# Improving a nanobody against an HMA domain, one candidate at a time

The target is an HMA domain-containing protein from Cyanophyceae.

Target sequence: MTVEIKVTSMVCQACANTVTKAIKSLDAEADIKINLETKIVNINGTPSETEIKEAIAAVGHTVD

Starting nanobody, with residues numbered sequentially along the chain: QVQLQESGGGLVQPGGSLRLSCAASGSVSSIISMGWYRQVPGKERELVATIFSNGYSGFADSARGRFTISRGNAKNTVYLQMNNLKPEDTAVYYCWSIEDDPDIDHTWGQGTQVTVSS

The predicted pose of the binder on its target:
Amino acid sequence: MTVEIKVTSMVCQACANTVTKAIKSLDAEADIKINLETKIVNINGTPSETEIKEAIAAVGHTVD
Amino acid sequence: QVQLQESGGGLVQPGGSLRLSCAASGSVSSIISMGWYRQVPGKERELVATIFSNGYSGFADSARGRFTISRGNAKNTVYLQMNNLKPEDTAVYYCWSIEDDPDIDHTWGQGTQVTVSS
Repeated sequence: MTVEIKVTSMVCQACANTVTKAIKSLDAEADIKINLETKIVNINGTPSETEIKEAIAAVGHTVD
Repeated sequence: QVQLQESGGGLVQPGGSLRLSCAASGSVSSIISMGWYRQVPGKERELVATIFSNGYSGFADSARGRFTISRGNAKNTVYLQMNNLKPEDTAVYYCWSIEDDPDIDHTWGQGTQVTVSS
């Protein structure tokens, strides 16, 4: 399942790493691709869009 | 580095309950989330439940409604309360943590056996 989410608070690689780890908390085998210029995160894995948004918020980042 | 120690596994009858505990030690301030996976021999590990530092928790569909995940007062211990257990829940249950560390993505515990059988 593929999910696309914009994370407006991501400004650097450290932010991207934290967002990646939040998603990995839901599915360690998720395939995650992040574009820092567009702030778009693409996730191929088992978690739903709602679960992914909740996890990203849990680590202090803002989802559009 | 984080170290994880599971406890609370064992033999239980169908319909019974067990509570698993996982105690984290070491670099515990770096932990983003803790949770539980389980593995039936010959199959891949599957997520059971996870809990984040802010209290948000997630569950696999197979666990939702029957299992509860919680944190102890010290934040370094998580509990998995398993109710209405079924033979299909028989597996090795692994504690798991995700750490905010550039060199380490995650840590696994050694596992605790849960057997649901008469």

Every structure here is computed, and every verdict on binding is a prediction drawn from a modelled interface, not a measurement.

## Candidate 1: T50E and Y56K

Both mutations fall in CDR2. In the parent sequence, which is for now the starting nanobody, Thr50 makes only slight contact with the target's Ser25 and Leu26, while Tyr56 lies against the target's Glu54.

Shown here is this binder carrying T50E and Y56K, which is predicted to underperform the parent sequence by a large margin. The model cannot place either new side chain with confidence, so the contacts do not explain the drop. Losing the aromatic ring at 56 may contribute, but the pair cannot be separated. The parent sequence stays as it is.

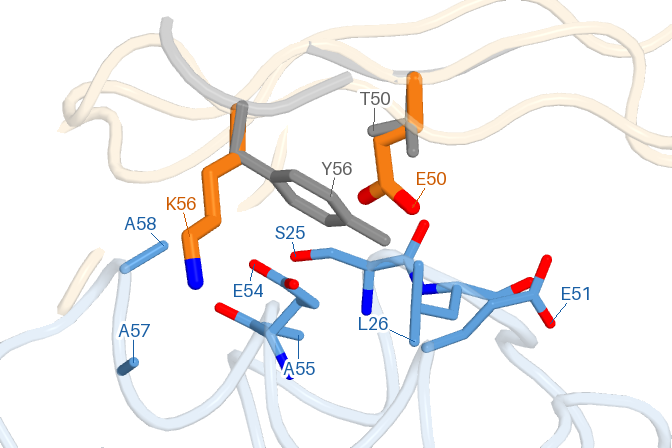
T50E and Y56K laid onto the parent sequence's pose, near the target's Ser25, Leu26, Glu54 and Ala55, with old side chains gray, new ones orange and the target's residues blue. Each close-up shows one of several predicted models, with close polar atoms joined by dashes; the description keeps to bonds found in a majority of the models.

## Candidate 2: Y56F and S57T

This candidate returns to Tyr56, which rests on the target's Glu54, and also changes its CDR2 neighbor Ser57, which has no lasting contact with the target.

Against the target, Y56F and S57T together make for a binder predicted to be about unchanged. Phe56 still covers Glu54 and now reaches the target's Ala55 too. Thr57 remains out of contact. Elsewhere, the binder's Phe52 loses its contact with the target's Val59, and the binder's Glu44 comes near the target's Glu29, a pairing of like charges. The likely reason for the steady result is that Phe keeps the aromatic ring. Neither mutation is carried forward.

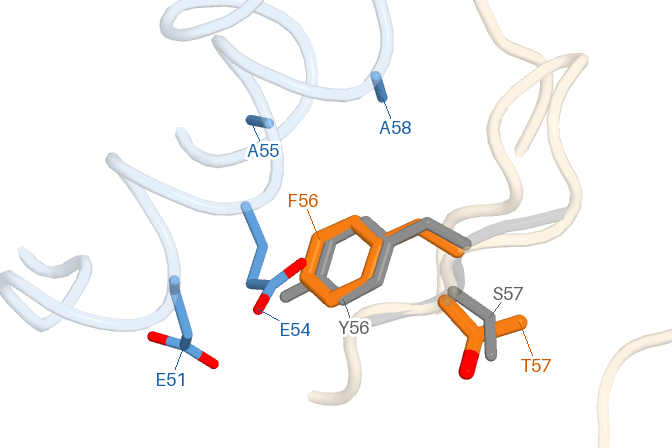
Y56F and S57T beside the target's Glu51, Glu54, Ala55 and Ala58.

## Candidate 3: D101Q and D105E

Now the mutations move to CDR3. The backbone of Asp101 hydrogen-bonds to the target's Lys21, and the side chain of Asp105 just grazes that same lysine.

If we introduce D101Q and D105E, what we should see, by prediction, is steady binding. Gln101 keeps the hydrogen bond to Lys21, while Glu105 loses its slight contact. Because the bond at 101 comes from the backbone, it probably depends little on which side chain is there. The parent sequence is kept.

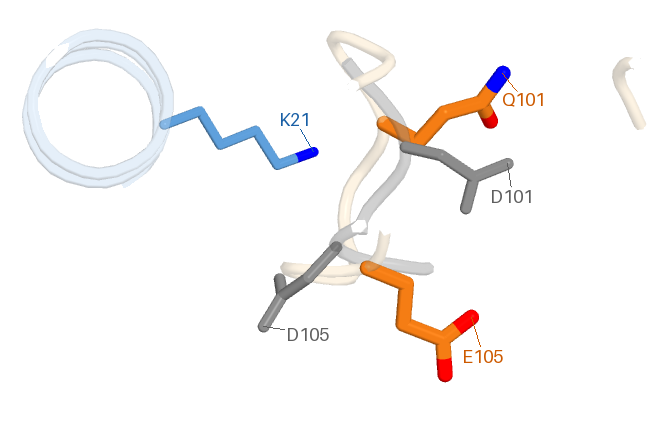
D101Q and D105E beside the target's Lys21.

## Candidate 4: Y56R and H106F

Tyr56 in CDR2, resting on the target's Glu54, becomes arginine. His106 in CDR3, which has no steady contact with the target, becomes phenylalanine.

Taken together, Y56R and H106F are predicted to bind the target less tightly than the parent sequence, and the drop is plain. Neither new side chain settles into a reliable position in the model. Arginine could in principle attract the nearby Glu54, but that charge apparently does not make up for whatever is lost. Which mutation matters more remains open, and both are dropped.

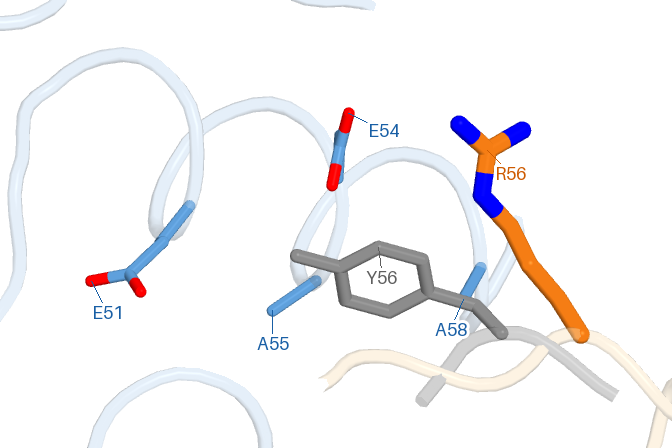
Y56R beside the target's Glu51, Glu54, Ala55 and Ala58.

## Candidate 5: S33A

Ser33 sits in CDR1 and hydrogen-bonds to the target's Ser25. The mutation to alanine removes its hydroxyl group and changes little else.

Shown here is this binder carrying S33A, which is predicted to underperform the parent sequence. The model gives no trustworthy placement for Ala33, but the chemistry is simple: alanine's side chain cannot form a hydrogen bond, so the link to Ser25 is probably what goes missing. Ser33 stays.

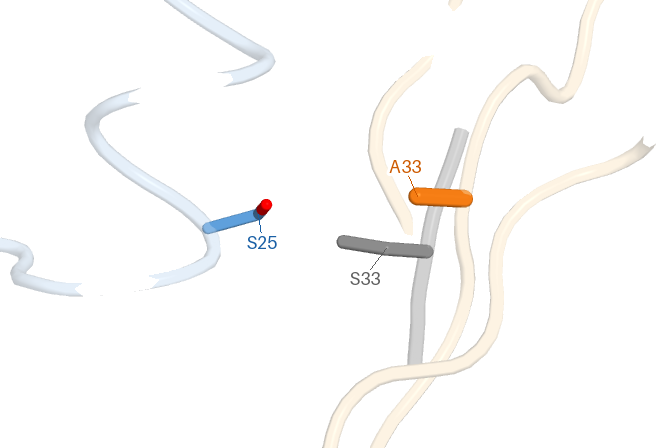
S33A beside the target's Ser25.

## Candidate 6: I32L

Next door in CDR1, Ile32 packs against the target's Lys21. Leucine has the same number of carbons, arranged in a different shape.

Against the target, I32L makes for a binder predicted to be about unchanged. Leu32 still covers Lys21 and also touches the target's Val59. The two side chains are similar in size and greasiness, which probably explains why so little changes. The parent sequence keeps Ile32.

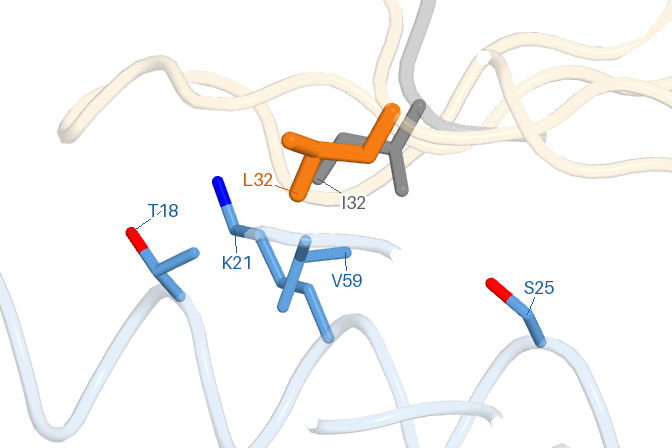
I32L beside the target's Thr18, Lys21, Ser25 and Val59.

## Candidate 7: D103I

Asp103 is in CDR3 but has no steady contact with the target. The mutation swaps a charged side chain for a greasy one.

If we introduce D103I, what we should see, by prediction, is steady binding. Ile103 has no lasting contact with the target either, so a flat result is unsurprising. The mutation is not carried forward.

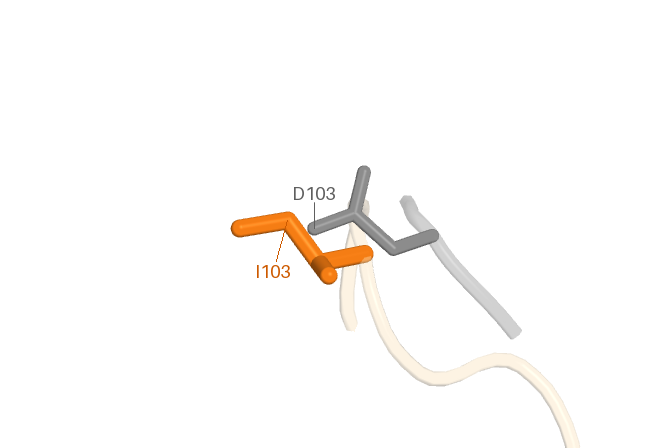
D103I, with no target residue close enough to be drawn.

## Candidate 8: S33N and Y56H

This candidate pairs CDR1 with CDR2. Ser33 hydrogen-bonds to the target's Ser25, and Tyr56 lies on the target's Glu54.

Taken together, S33N and Y56H are predicted to bind the target less tightly than the parent sequence. Neither replacement is modelled in a dependable position. Asparagine can still hydrogen-bond, but it is bulkier than serine, and histidine's ring is smaller and more polar than tyrosine's, so either change might disturb the fit. The pair does not say which one does, and the parent sequence stands.

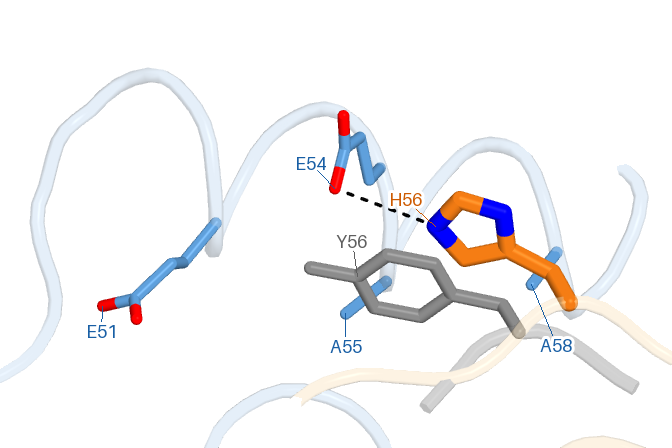
Y56H beside the target's Glu51, Glu54, Ala55 and Ala58.

## Candidate 9: F52I and Y56R

Both mutations are in CDR2. Phe52 is buried in a broad patch of the target formed by Ala22, Ser25, Leu26, Ala55, Ala58 and Val59. Tyr56 rests beside it on the target's Glu54.

Shown here is this binder carrying F52I and Y56R, which is predicted to underperform the parent sequence by a wide margin. The model is unsure of both new side chains. Isoleucine is greasy but smaller than phenylalanine and has no ring, so it may fill the patch less well. That remains a suspicion, since Y56R changes at the same time. Both mutations are dropped.

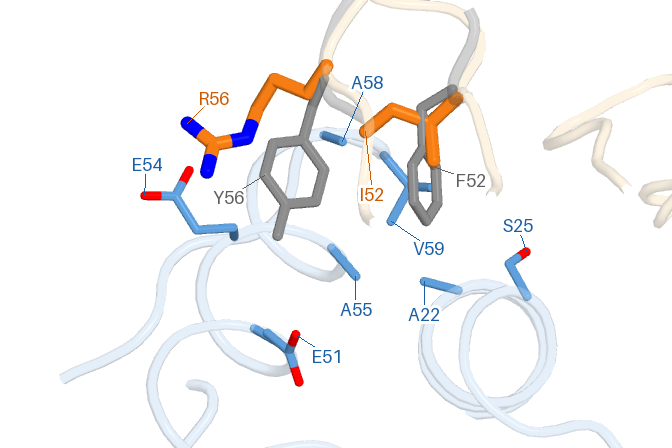
F52I and Y56R laid onto the parent sequence's pose, near the target's Ala22, Glu54, Ala55, Ala58 and Val59.

## Candidate 10: Y56I

Here Tyr56, with its contact to the target's Glu54, changes by itself. Isoleucine is greasy, uncharged and has no ring.

Against the target, Y56I makes for a binder predicted to be worse. Ile56 has no reliable modelled position. Since this is a single mutation, the loss belongs to position 56, and it suggests that greasiness alone cannot replace a large aromatic ring there. Tyr56 stays.

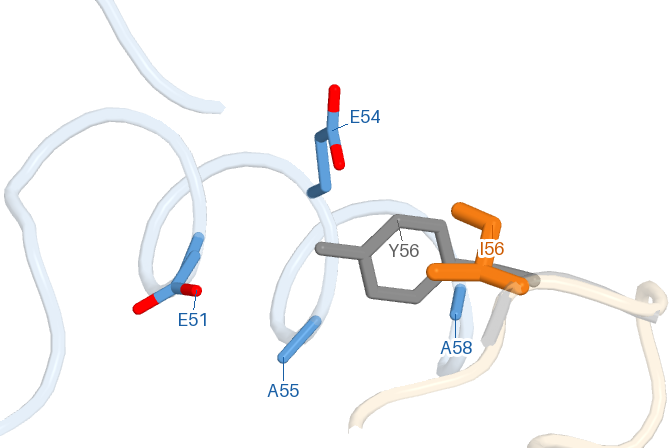
Y56I beside the target's Glu51, Glu54, Ala55 and Ala58.

## Candidate 11: D105N

Asp105, in CDR3, lightly touches the target's Lys21. Asparagine has nearly the same shape but no charge.

If we introduce D105N, what we should see, by prediction, is steady binding. Asn105 keeps the same light touch on Lys21. The negative charge seems to add little at this position, perhaps because the contact is so slight. The parent sequence is unchanged.

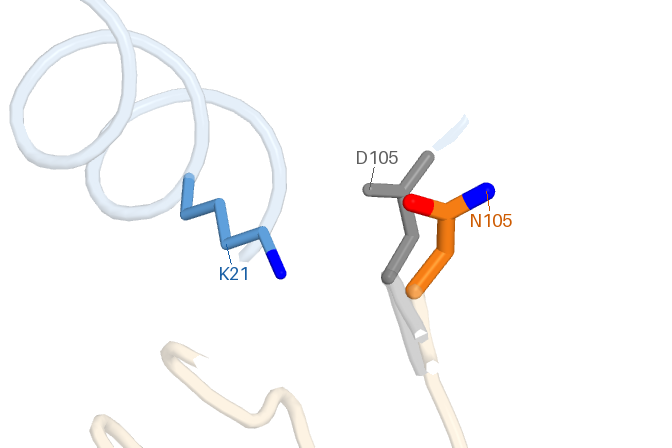
D105N beside the target's Lys21.

## Candidate 12: E99Q

Glu99, also in CDR3, forms a hydrogen bond to the target's Lys21 through its backbone. Glutamine removes the charge and keeps the length.

Taken alone, the E99Q variant is predicted to bind the target about as tightly as the parent sequence. Gln99 makes the same backbone hydrogen bond, which probably explains the flat result. Glu99 is retained.

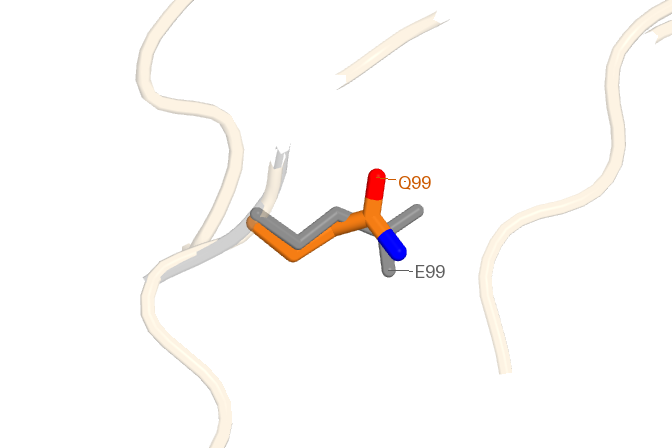
E99Q, with no target residue close enough to be drawn.

## Candidate 13: G58Y

Gly58 lies in CDR2 and has no side chain with which to reach the target. Tyrosine places a large aromatic one there.

Shown here is this binder carrying G58Y, which is predicted to outperform the parent sequence. Tyr58 packs against the target's Leu26, Pro47 and Glu51, and the side chain of the neighboring Tyr56 now hydrogen-bonds to the backbone of Glu51. The likely reason is that a bulky ring covers target surface that glycine leaves bare. G58Y is carried forward, and the parent sequence now includes it.

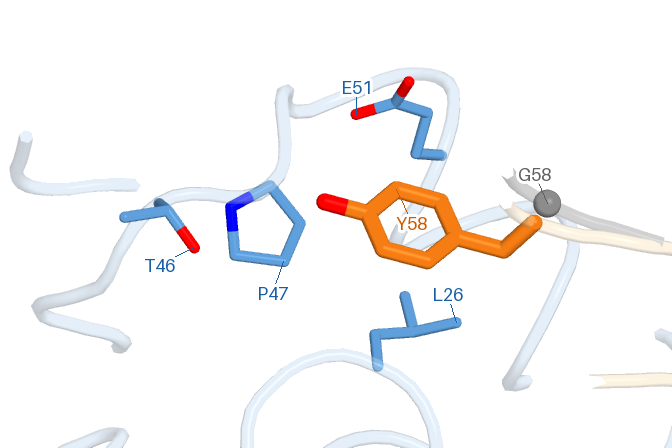
G58Y beside the target's Leu26, Thr46, Pro47 and Glu51.

## Candidate 14: I32L

This CDR1 mutation returns, now in the parent sequence that carries Tyr58. Ile32 still packs on the target's Lys21.

Against the target, I32L makes for a binder predicted to be about unchanged. As before, Leu32 covers Lys21 and touches the target's Val59. One greasy side chain again seems to stand in for another of similar size. Ile32 is kept.

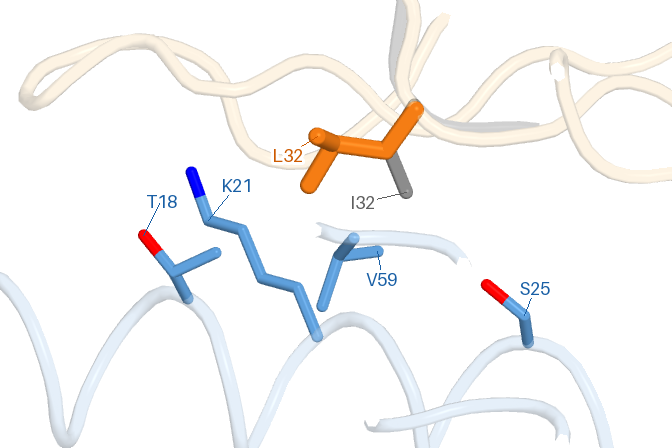
I32L, in the parent sequence with Tyr58, beside the target's Thr18, Lys21, Ser25 and Val59.

## Candidate 15: S53P and H106F

Ser53 in CDR2 and His106 in CDR3 both lack steady contact with the target in the parent sequence.

If we introduce S53P and H106F, what we should see, by prediction, is steady binding. Pro53 still touches nothing, but Phe106 packs on the target's Ala28. The binder's Thr50 also packs on the target's Ser25 and hydrogen-bonds to its backbone through its side chain. Against that, the salt bridge between the binder's Asp105 and the target's Lys21 disappears. Gains and losses may roughly cancel. Neither mutation is carried forward.

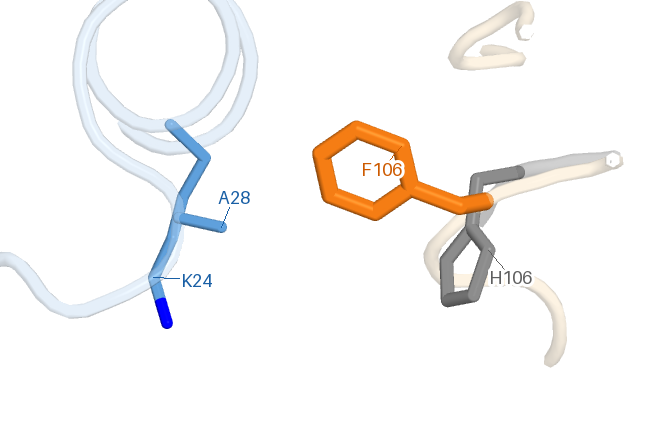
H106F beside the target's Lys24 and Ala28.

## Candidate 16: S33A

Another CDR1 mutation is tested again with Tyr58 in place. Ser33 still hydrogen-bonds to the target's Ser25.

Taken alone, the S33A variant is predicted to bind the target far less tightly than the parent sequence, a bigger drop than the same mutation gives in the starting nanobody. Ala33 has no confident placement. Loss of the hydroxyl again fits the direction of the result, though the contacts do not explain its greater size. Ser33 stays.

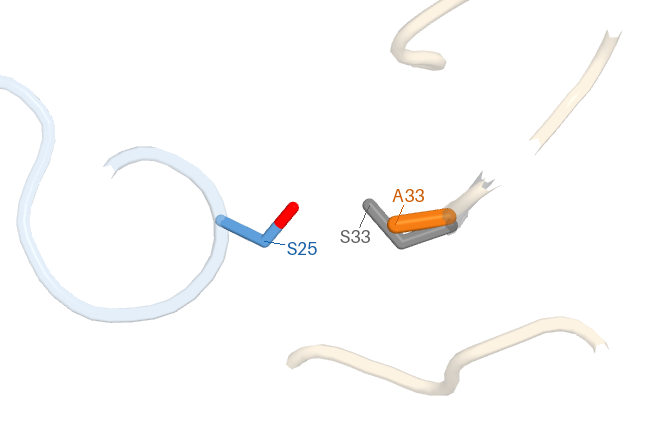
S33A laid onto the pose of the parent sequence with Tyr58, near the target's Ser25.

## Candidate 17: D101T and D103I

Two CDR3 aspartates change together. Asp101 hydrogen-bonds to the target's Lys21 through its backbone, and Asp103 has no steady contact.

Shown here is this binder carrying D101T and D103I, which is predicted to outperform the parent sequence. Thr101 keeps its backbone bond to Lys21, and Ile103 gains one of its own. The side chains of the binder's Tyr37 and Thr50 now hydrogen-bond to the backbones of the target's Ala28 and Ser25, and Thr50 also packs on Ser25. In exchange, Asp100 loses a hydrogen bond to the target's Thr18, and Asp105 its salt bridge to Lys21. The added hydrogen bonds may outweigh those losses, but the pair cannot be split. Both mutations join the parent sequence.

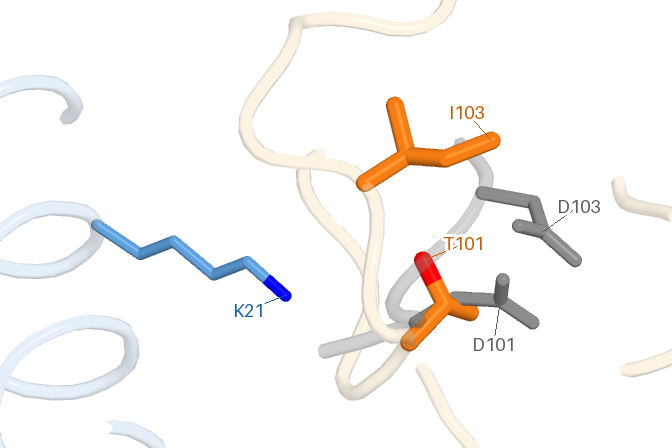
D101T and D103I beside the target's Lys21.

## Candidate 18: D100E and I104D

Both positions are in CDR3. Asp100 lightly touches the target's Thr18 and Lys21, while Ile104 packs on the target's Asn17, Thr20 and Lys21.

Against the target, D100E and I104D together make for a binder predicted to be far worse. Glu100 gains a backbone hydrogen bond to Lys21, but Asp104 loses steady contact altogether. The binder's His106 also comes away from the target's Ala28, and its Glu44 nears the target's Glu29. Replacing a greasy side chain with a charged one at 104 is the likelier cause, though the pair leaves some doubt. Both are dropped.

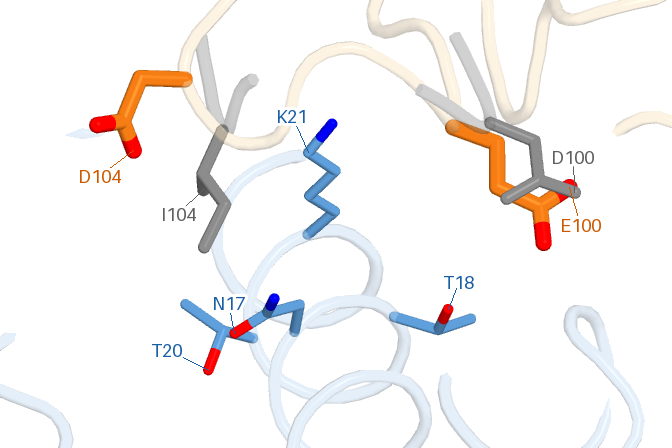
D100E and I104D beside the target's Asn17, Thr18, Thr20 and Lys21.

## Candidate 19: W96T

Trp96, in CDR3, packs its large aromatic side chain on the target's Ser25. Threonine is much smaller.

If we introduce W96T, what we should see, by prediction, is looser binding. Thr96 has no steady contact with the target, probably because it is too small to cover the surface that tryptophan does. Trp96 stays.

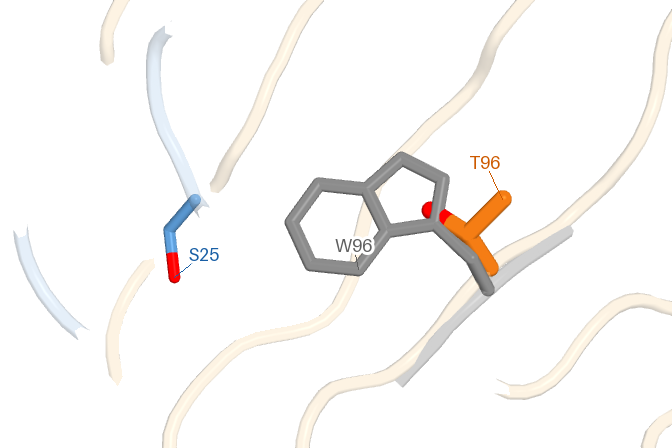
W96T beside the target's Ser25.

## The final design

The best design overall is the starting nanobody with G58Y, D101T and D103I. It is predicted to bind far better than the start, and its modelled interface is confident.

Final sequence: QVQLQESGGGLVQPGGSLRLSCAASGSVSSIISMGWYRQVPGKERELVATIFSNGYSYFADSARGRFTISRGNAKNTVYLQMNNLKPEDTAVYYCWSIEDTPIIDHTWGQGTQVTVSS

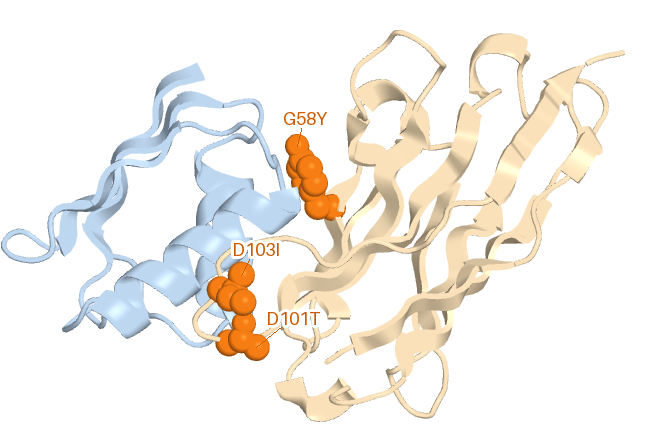
The whole final complex, with the target pale blue, the binder pale orange and the side chains that differ from the start shown as orange spheres.

## What this target wants from a binder

The predictions favor a CDR2 rich in aromatic rings. Position 56 calls for a large one: Tyr and Phe hold up, Ile alone loses, and candidates with Lys, Arg or His there lose too, though always alongside another mutation. Position 58 gains from Tyr over Gly. Phe52 fills the greasy patch around the target's Leu26, Ala55 and Val59 and looks worth keeping, although its only replacement was tested together with Y56R.

In CDR1, position 33 favors a small side chain that can hydrogen-bond to the target's Ser25. Alanine loses in both settings, and the candidate with asparagine also falls, with Y56H present. Position 32 accepts either Ile or Leu.

In CDR3, Trp96 is favored for its bulk over Ser25, and position 104 appears to want a greasy side chain, not a charge. Around the target's Lys21, backbone hydrogen bonds tolerate side chain changes at 99 and 101, and the changes tried at 105 matter little. Thr101 with Ile103 is favored as a pair. Ile103 alone is neutral in the starting nanobody, so its share of the gain remains uncertain.

The main things to avoid are shrinking the aromatic contacts, removing the hydroxyl at 33 and, more tentatively, placing charges at 50, 56 or 104.